# Minibinder variants against a bacterial DUF938 domain-containing protein

Target sequence: MSPLPDQRLYAPATERNREAILQVLGEVLPKQGLVLEVASGTGQHSTYFAPRFPHLTWQPSDPAESSLASITSWQAYHPAPNLLPPLRLDACEPLLELDNCAAILCINMIHIAPWQATFGLLQLAQRLLLPGGILYLYGPFKETKPLAPSNVDFDYGLRLQDPAWGIRDLTEVIHSAQAQNLHHLTTIAMPANNLSVILEKGPAASPSIEDESY

Starting minibinder: MSKNEREEVKRPIIVELLEGINGDDEELKSFTAKEIVEVLQEYFKDPKNDPRKLSIEEGKEVLRKYRESQ

Folding the sequences together gives this model.
Amino acid sequence: MSPLPDQRLYAPATERNREAILQVLGEVLPKQGLVLEVASGTGQHSTYFAPRFPHLTWQPSDPAESSLASITSWQAYHPAPNLLPPLRLDACEPLLELDNCAAILCINMIHIAPWQATFGLLQLAQRLLLPGGILYLYGPFKETKPLAPSNVDFDYGLRLQDPAWGIRDLTEVIHSAQAQNLHHLTTIAMPANNLSVILEKGPAASPSIEDESY
Amino acid sequence: MSKNEREEVKRPIIVELLEGINGDDEELKSFTAKEIVEVLQEYFKDPKNDPRKLSIEEGKEVLRKYRESQ
Repeated sequence: MSPLPDQRLYAPATERNREAILQVLGEVLPKQGLVLEVASGTGQHSTYFAPRFPHLTWQPSDPAESSLASITSWQAYHPAPNLLPPLRLDACEPLLELDNCAAILCINMIHIAPWQATFGLLQLAQRLLLPGGILYLYGPFKETKPLAPSNVDFDYGLRLQDPAWGIRDLTEVIHSAQAQNLHHLTTIAMPANNLSVILEKGPAASPSIEDESY
Repeated sequence: MSKNEREEVKRPIIVELLEGINGDDEELKSFTAKEIVEVLQEYFKDPKNDPRKLSIEEGKEVLRKYRESQ
């Protein structure tokens, strides 16, 4: 029997953070439904998380062809019955034919992309999440306190590669999410000066949303 | 939605090496982000060097050789 071609890519950060992320996901993910993973990258997170949440359906995605190949290869080597084949999805142009989902995860994308990707992610979450559904963000964010020195240096390195990249202001992300009916539930400190940011989809807009704001 | 090759290039080894600043790799932590980005960008000016094919260990070797030449 010939082995499958091994197209697996490796991101060491994924191995460092998956246990801490898993613990938070265990507390916040819904009991059933589809989880859309935006910017799944290598596929290491999806193949690790999906079998640990067998009650959920796991939908990986990424815009990059090399990522899609890597995700597929990881699945071939670590199959799980609830893990779907990856979808091509670019958060900057979030055109996805999907009915709805119970949760959306976005791990380490926001700072390695232009702001348009954050905006597109929020639009996608507003459209796809069921009321009470969860948007989970993980990565470094700017808060009222100064960034840790390693994050200052990391942010500088990101901006050297692309001036549109960079560590985002958490207040600005939360404010932009509120405009999309996504409400901040909590922020959890994570190892390596990262945050888990949990947002919740509010109730469906009433025909008189102006009356509620009045 | 199709993506172009430029977006695939924006997820290269350089970001993974930069992530090492926040990790447990003492060698990577000894470099500044400026060093990592500039050394690897110069290395990739040679068309034989494909950023999507370079391993973490090979990237560290490029940085190590730069440091030794200083």

All structures and binding outcomes reported here are computational predictions, not experimental measurements.

## The N-terminus and helix 1

Relative to the starting design, which serves as the initial reference, M1H probably binds far worse. M1 lies in a loop with no persistent target contact, and the variant cannot be placed reliably on the target. The contacts do not explain this result.

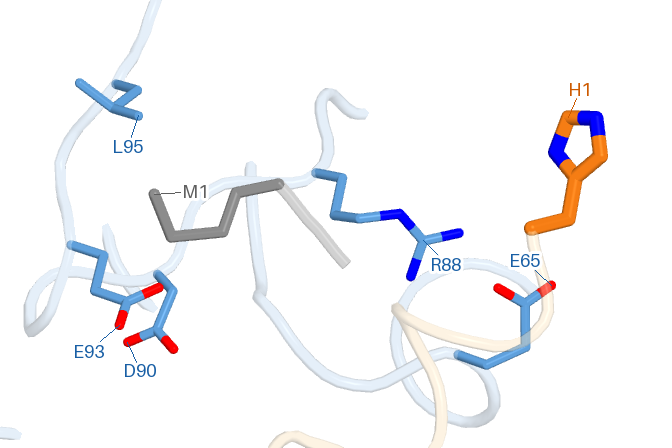
M1H, with the variant overlaid on the earlier pose and target E65, R88, D90, E93 and L95 drawn; close-ups show old side chains in gray, new ones in orange and target residues in blue. Dashes in these pictures mark polar contacts in a single prediction; the text follows the consensus of the predictions, so the two can differ.

The binder is changed by R11K+E19Y+S55T, and the predicted result is a large enhancement of binding. Where R11 had no lasting contact, K11 forms a salt bridge with target D162 and lies against W165. Y19 keeps the contacts of E19 with target A13 and F154, reaches I112 and hydrogen-bonds to H111. Loop position 55 stays off the interface. The charge pair and the polar-tipped aromatic ring are both plausible contributors, but their effects are not separated. This variant becomes the reference.

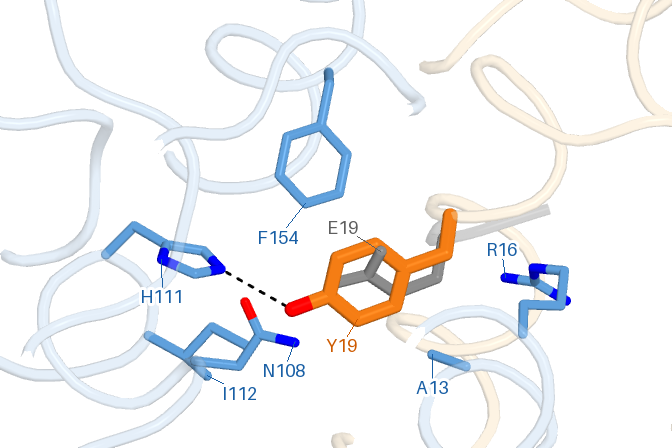
E19Y with target A13, R16, N108, H111, I112 and F154.

Per the model, I14V+V15M+K34V probably impairs recognition of the target. The shorter V14 only grazes target Q161, against which I14 rested. M15 keeps target I112 but trades W165 for F154 and L158, while V34, in helix 3, retains the lysine's contacts with target Y156 and L160. The K11 salt bridge also disappears, so the cost may lie in a looser fit around target Q161 and D162.

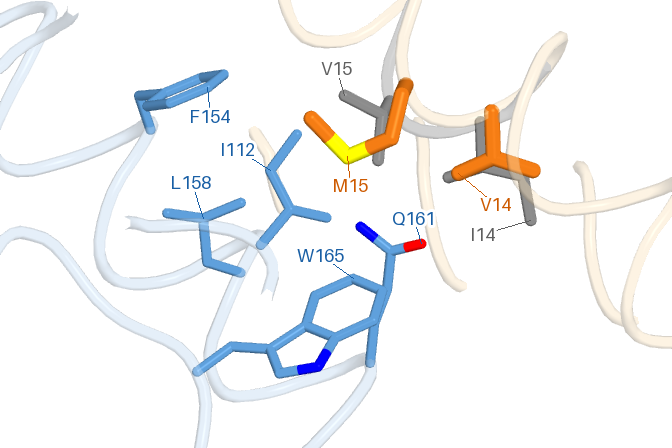
V15M and I14V with target I112, F154, L158, Q161 and W165.

Modeling suggests that, upon K11R+E16P+Y19Q+I21T, the binder loses much of its affinity. No dependable pose emerges. In the reference, E16 lies against target A11 and P12 and hydrogen-bonds to the A13 backbone. Proline cannot make that bond and tends to disrupt helices, while Q19 lacks the tyrosine ring. The mutations also replace K11 and I21, which contact target D162 and S150 respectively, so no single cause can be assigned.

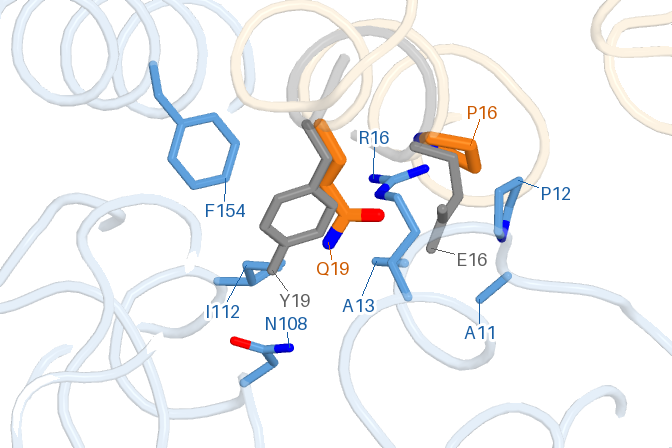
Y19Q and E16P with target A11, P12, A13, R16, N108, I112 and F154.

Compared with the reference, E16M+Y19I+K34W+I56V probably binds far worse. The pose shifts: M16 and V56 leave the target's P12 region, I19 touches P12 instead of the tyrosine's partners, and W34 keeps target L160 but not Y156. Binder K10 takes over the salt bridge to target D162 from K11, while binder E7 comes unfavorably close to the same acid. A replacement salt bridge apparently cannot offset so much lost packing.

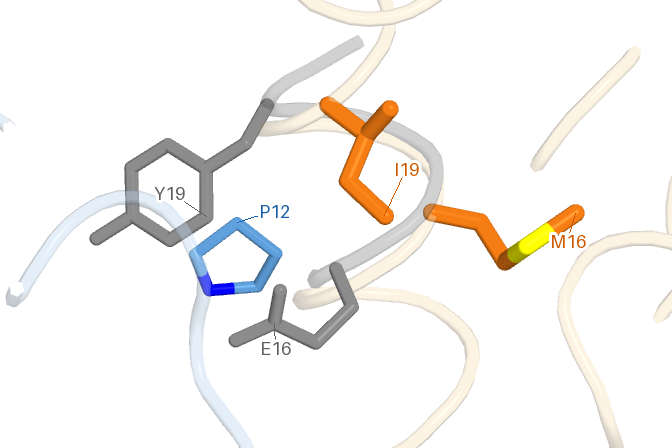
Y19I and E16M with target P12, the old binder overlaid on the new pose.

The single mutation V15T yields a predicted enhancement of binding. V15 made nonpolar contacts with target I112 and W165, whereas T15 hydrogen-bonds to target Q161. Threonine is close to valine in shape but carries a hydroxyl, so the gain probably reflects a polar partner for the glutamine amide without added bulk. This variant becomes the reference.

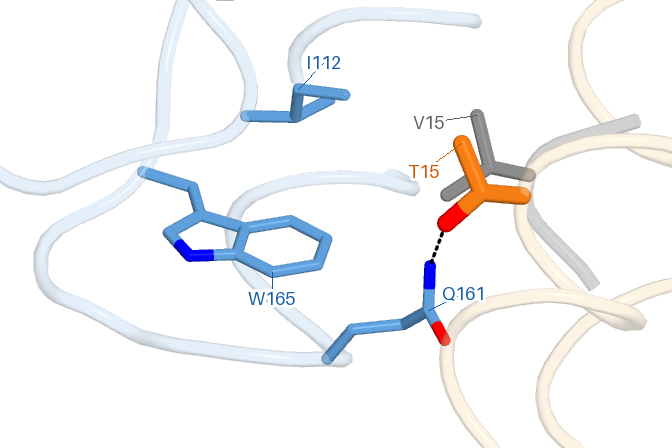
V15T with target I112, Q161 and W165.

## Helix 1 and the surrounding positions

According to the model, L18F+G23P+Q41S probably impairs recognition severely, and the bound position becomes uncertain. In the reference, L18 sits against target F154 and G157, while G23 and Q41 make only marginal contact. A phenyl ring may be too bulky for the leucine's site, although a proline in helix 1 could also account for the loss.

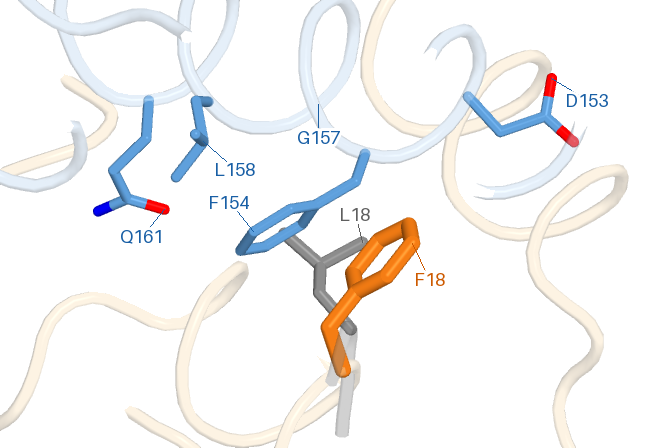
L18F with target D153, F154, G157, L158 and Q161.

Modeling suggests that, with K10M+E16N+D24Y+F31Y, the binder roughly retains its affinity. N16 still covers target A11 and P12 but lacks the hydrogen bond to A13, and binder N22 loses its bond to target N151. Y24 gains contact with target R16, while positions 10 and 31 remain peripheral. Gains and losses may cancel, or each may matter little. The reference is unchanged.

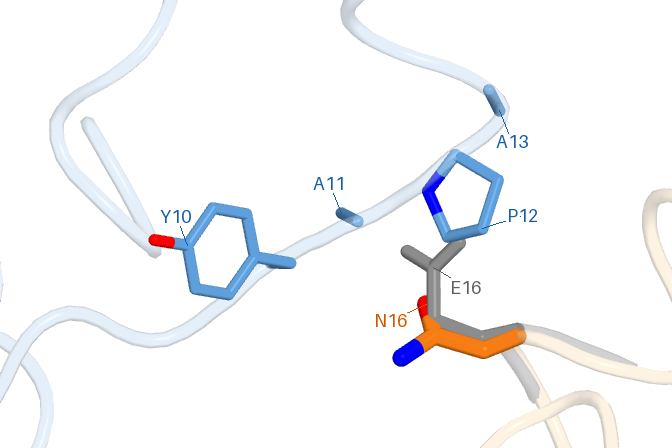
E16N with target Y10, A11, P12 and A13.

Relative to the reference, I14Y+Y19Q+N22E+T32S probably binds far worse. The complex has no well-defined pose. The mutations remove the Y19 ring, which now lies against target A13, N108 and F154, and replace N22, which hydrogen-bonds to target S150 and N151. Unlike an amide, glutamate cannot donate hydrogen bonds. Added bulk at position 14, beside target Q161, may also contribute, whereas T32 made little contact to lose.

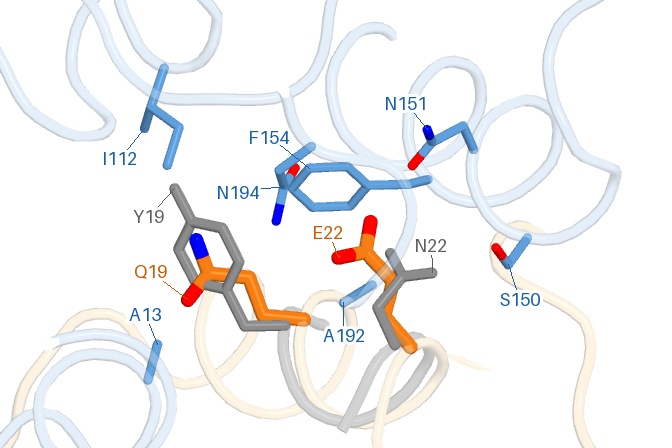
Y19Q and N22E with target A13, I112, S150, N151, F154, A192 and N194.

The binder is changed by G20A+I21A+G23S+K65E, and enhanced binding is predicted. The new side chains contribute little directly: A20 and S23 only skim target R16, with S23 also near A192. A21 gives up the isoleucine's contact with target S150, and position 65 stays away from the target. However, binder N22 now nestles against target S150 and F154. Replacing the glycines may steady helix 1, and trimming I21 may let N22 settle closer. All four mutations enter the reference.

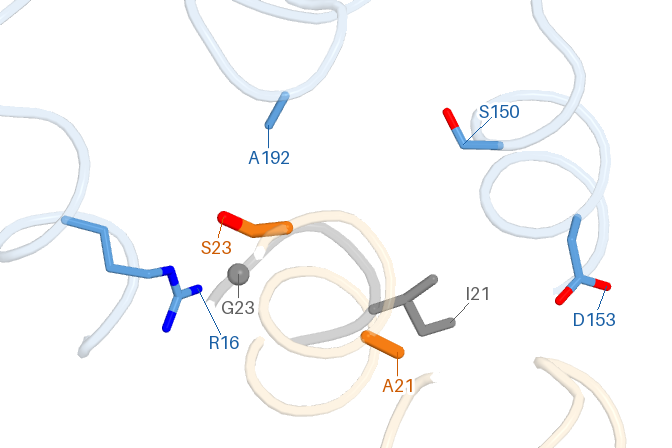
I21A and G23S with target R16, S150, D153 and A192.

Per the model, I14Y+E16K+Y19F+T32Y probably causes a large impairment of recognition. No reliable binding mode is found. F19 keeps a ring but lacks the hydroxyl to bond with target H111, and K16 reverses the charge of a side chain that bonded to the target's A13 backbone. With tyrosines also added at positions 14 and 32, the value of the Y19 hydroxyl alone remains unresolved.

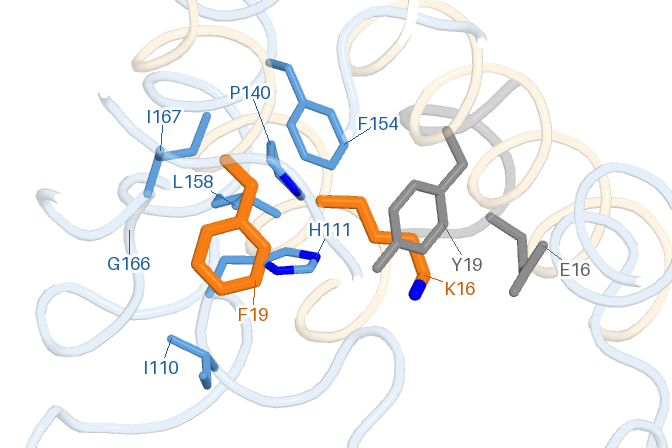
Y19F and E16K, overlaid on the earlier pose, with target I110, H111, P140, F154, L158 and I167.

## Helices 1 and 3 and the target's S150–Q161 helix

Modeling suggests that, upon E16I+N22F+A33K, the binder suffers a large loss of affinity. Its placement is again uncertain. Neither I16 nor F22 can make the side-chain hydrogen bonds of the residue it replaces. A33 lies against target D153 and bonds to it through the backbone, so lysine may crowd this close approach despite its complementary charge.

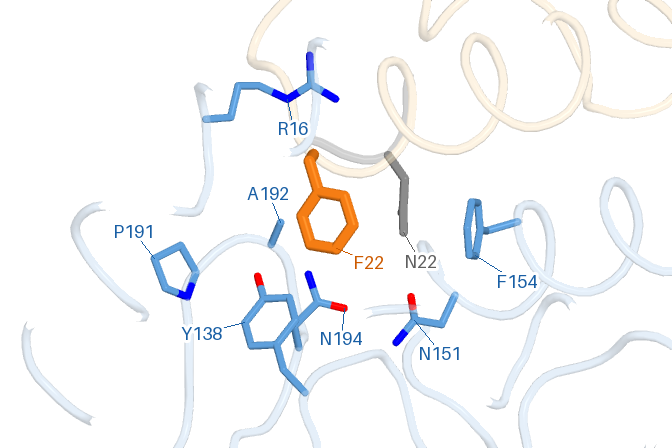
N22F, overlaid on the earlier pose, with target R16, Y138, N151, F154, P191, A192 and N194.

Against the reference, K10G+S23L+V37E+I56V probably binds far worse. V37 rested on target G157, L160 and Q161, but E37 keeps only L160, suggesting that a carboxylate suits this patch poorly. G10 makes no lasting contact, and V56 still touches target P12. K11 exchanges its salt bridge for a bond to the target's Q161 backbone, and E16 loses its hold on target P12 and A13. New contacts, including those of L23 with target A13 and R16, apparently do not compensate.

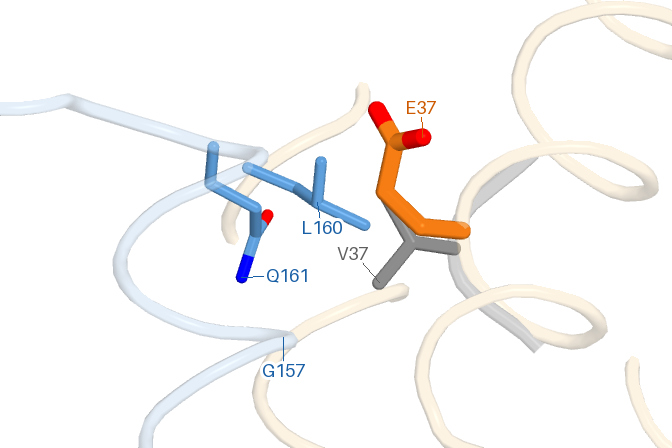
V37E with target G157, L160 and Q161.

With K11R+T15V+Y19E+A33S, what follows is a large predicted impairment of binding. R11 preserves the salt bridge to target D162, and S33 adds hydrogen bonding to target D153. However, V15 gives up the bond to target Q161, and E19 retains only F154 among the tyrosine's partners. The changes at 15 and 19 are the likelier causes, and valine at 15 has already compared unfavorably with threonine on its own.

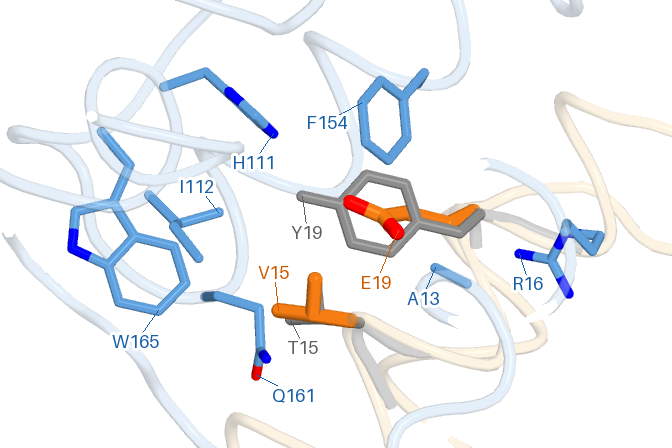
Y19E and T15V with target A13, R16, H111, I112, F154, Q161 and W165.

The model indicates that K10D+L18Y+V37I+Q41Y probably impairs recognition greatly, leaving no trustworthy pose. L18 and V37 both rest on target G157, where the absence of a side chain allows helices to approach closely. Larger residues may hold them apart. D10 and Y41 alter positions that only brushed target Q161, but their effects cannot be excluded.

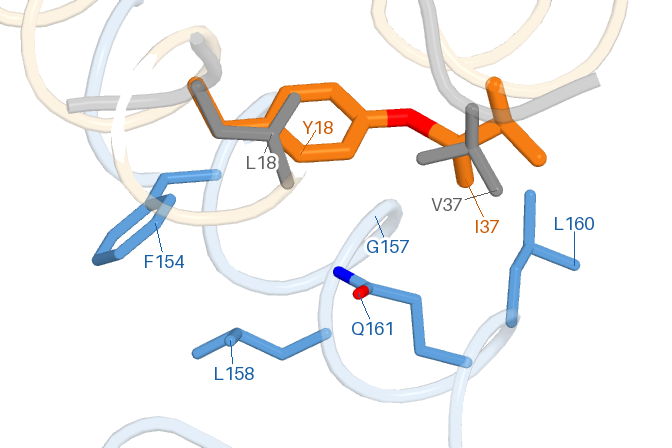
L18Y and V37I with target F154, G157, L158, L160 and Q161.

Modeling suggests that, upon I14R alone, the binder loses affinity. Arginine replaces the isoleucine's packing against target Q161 with a hydrogen bond to the same residue. That bond is apparently worth less than the nonpolar fit, perhaps because a long, charged side chain is costly to immobilize and strip of water.

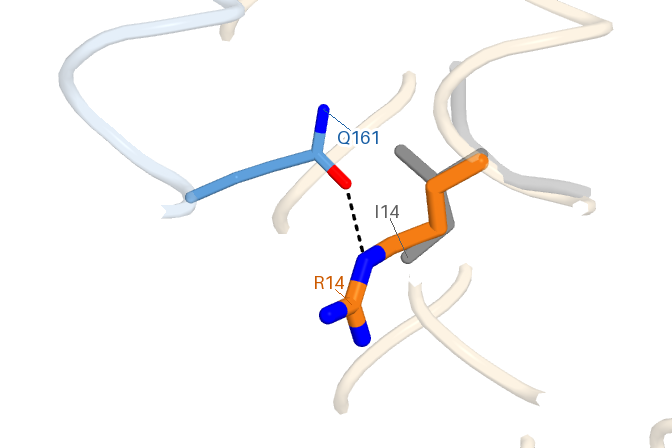
I14R with target Q161.

Relative to the reference, I14T+L18I+A20L+Q41N probably binds far worse. T14 still meets target Q161, I18 adds target L158 to F154 and G157, and L20 reaches target P12 and A13. Only the marginal contacts of position 41 vanish outright, so the contacts do not readily explain the loss. Placing the β-branched T14 and I18 in helix 1 may strain the fit.

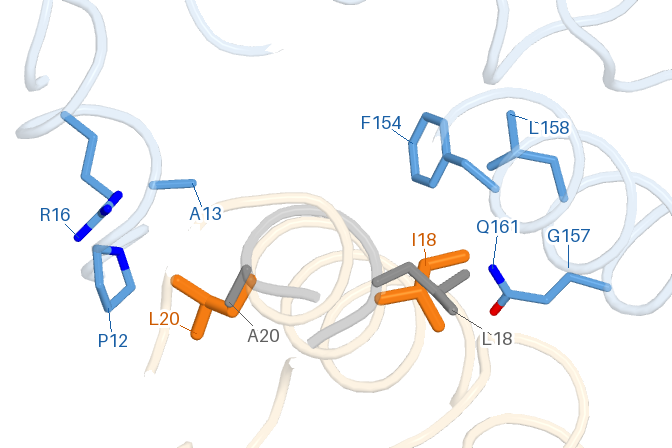
L18I and A20L with target P12, A13, R16, F154, G157, L158 and Q161.

## The resulting interface

The best design carries R11K+T15V's reverse at position 15 (V15T), together with E19Y+G20A+I21A+G23S+S55T+K65E. It has a confidently modeled interface and is predicted to bind far better than the starting design.

Final sequence: MSKNEREEVKKPIITELLYAANSDDEELKSFTAKEIVEVLQEYFKDPKNDPRKLTIEEGKEVLREYRESQ

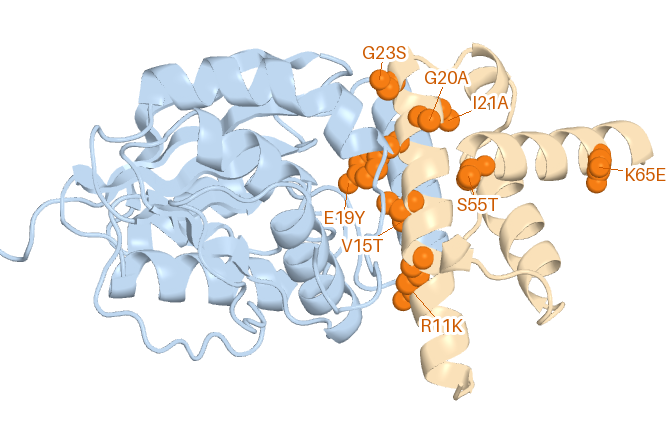
The final complex, with the target in pale blue, the binder in pale orange and side chains that differ from the start as orange spheres.

The predictions favor an interface carried mainly by helix 1. They support a basic residue at 11 facing target D162 and W165, nonpolar isoleucine at 14 against target Q161, and threonine at 15 bonding to that glutamine. Only the preferences at 14 and 15 rest on single mutations. Combined mutations point to leucine at 18 over target F154 and G157, tyrosine at 19 bridging target A13, F154 and H111, and asparagine at 22 beside target S150 and N151. Position 16 accommodates glutamate or asparagine against target A11 and P12, and small non-glycine residues appear to suit 20, 21 and 23.

Elsewhere, the favored design keeps compact A33 against target D153, K34 along target Y156 and L160, nonpolar V37 over target G157, and I56 against target P12. Arginine at 14 is disfavored, as is the unexplained M1H. With less certainty about individual causes, the predictions also argue against prolines in helix 1, aromatic residues at 14, 18 or 22, glutamate at 37, and any of the tested replacements for Y19.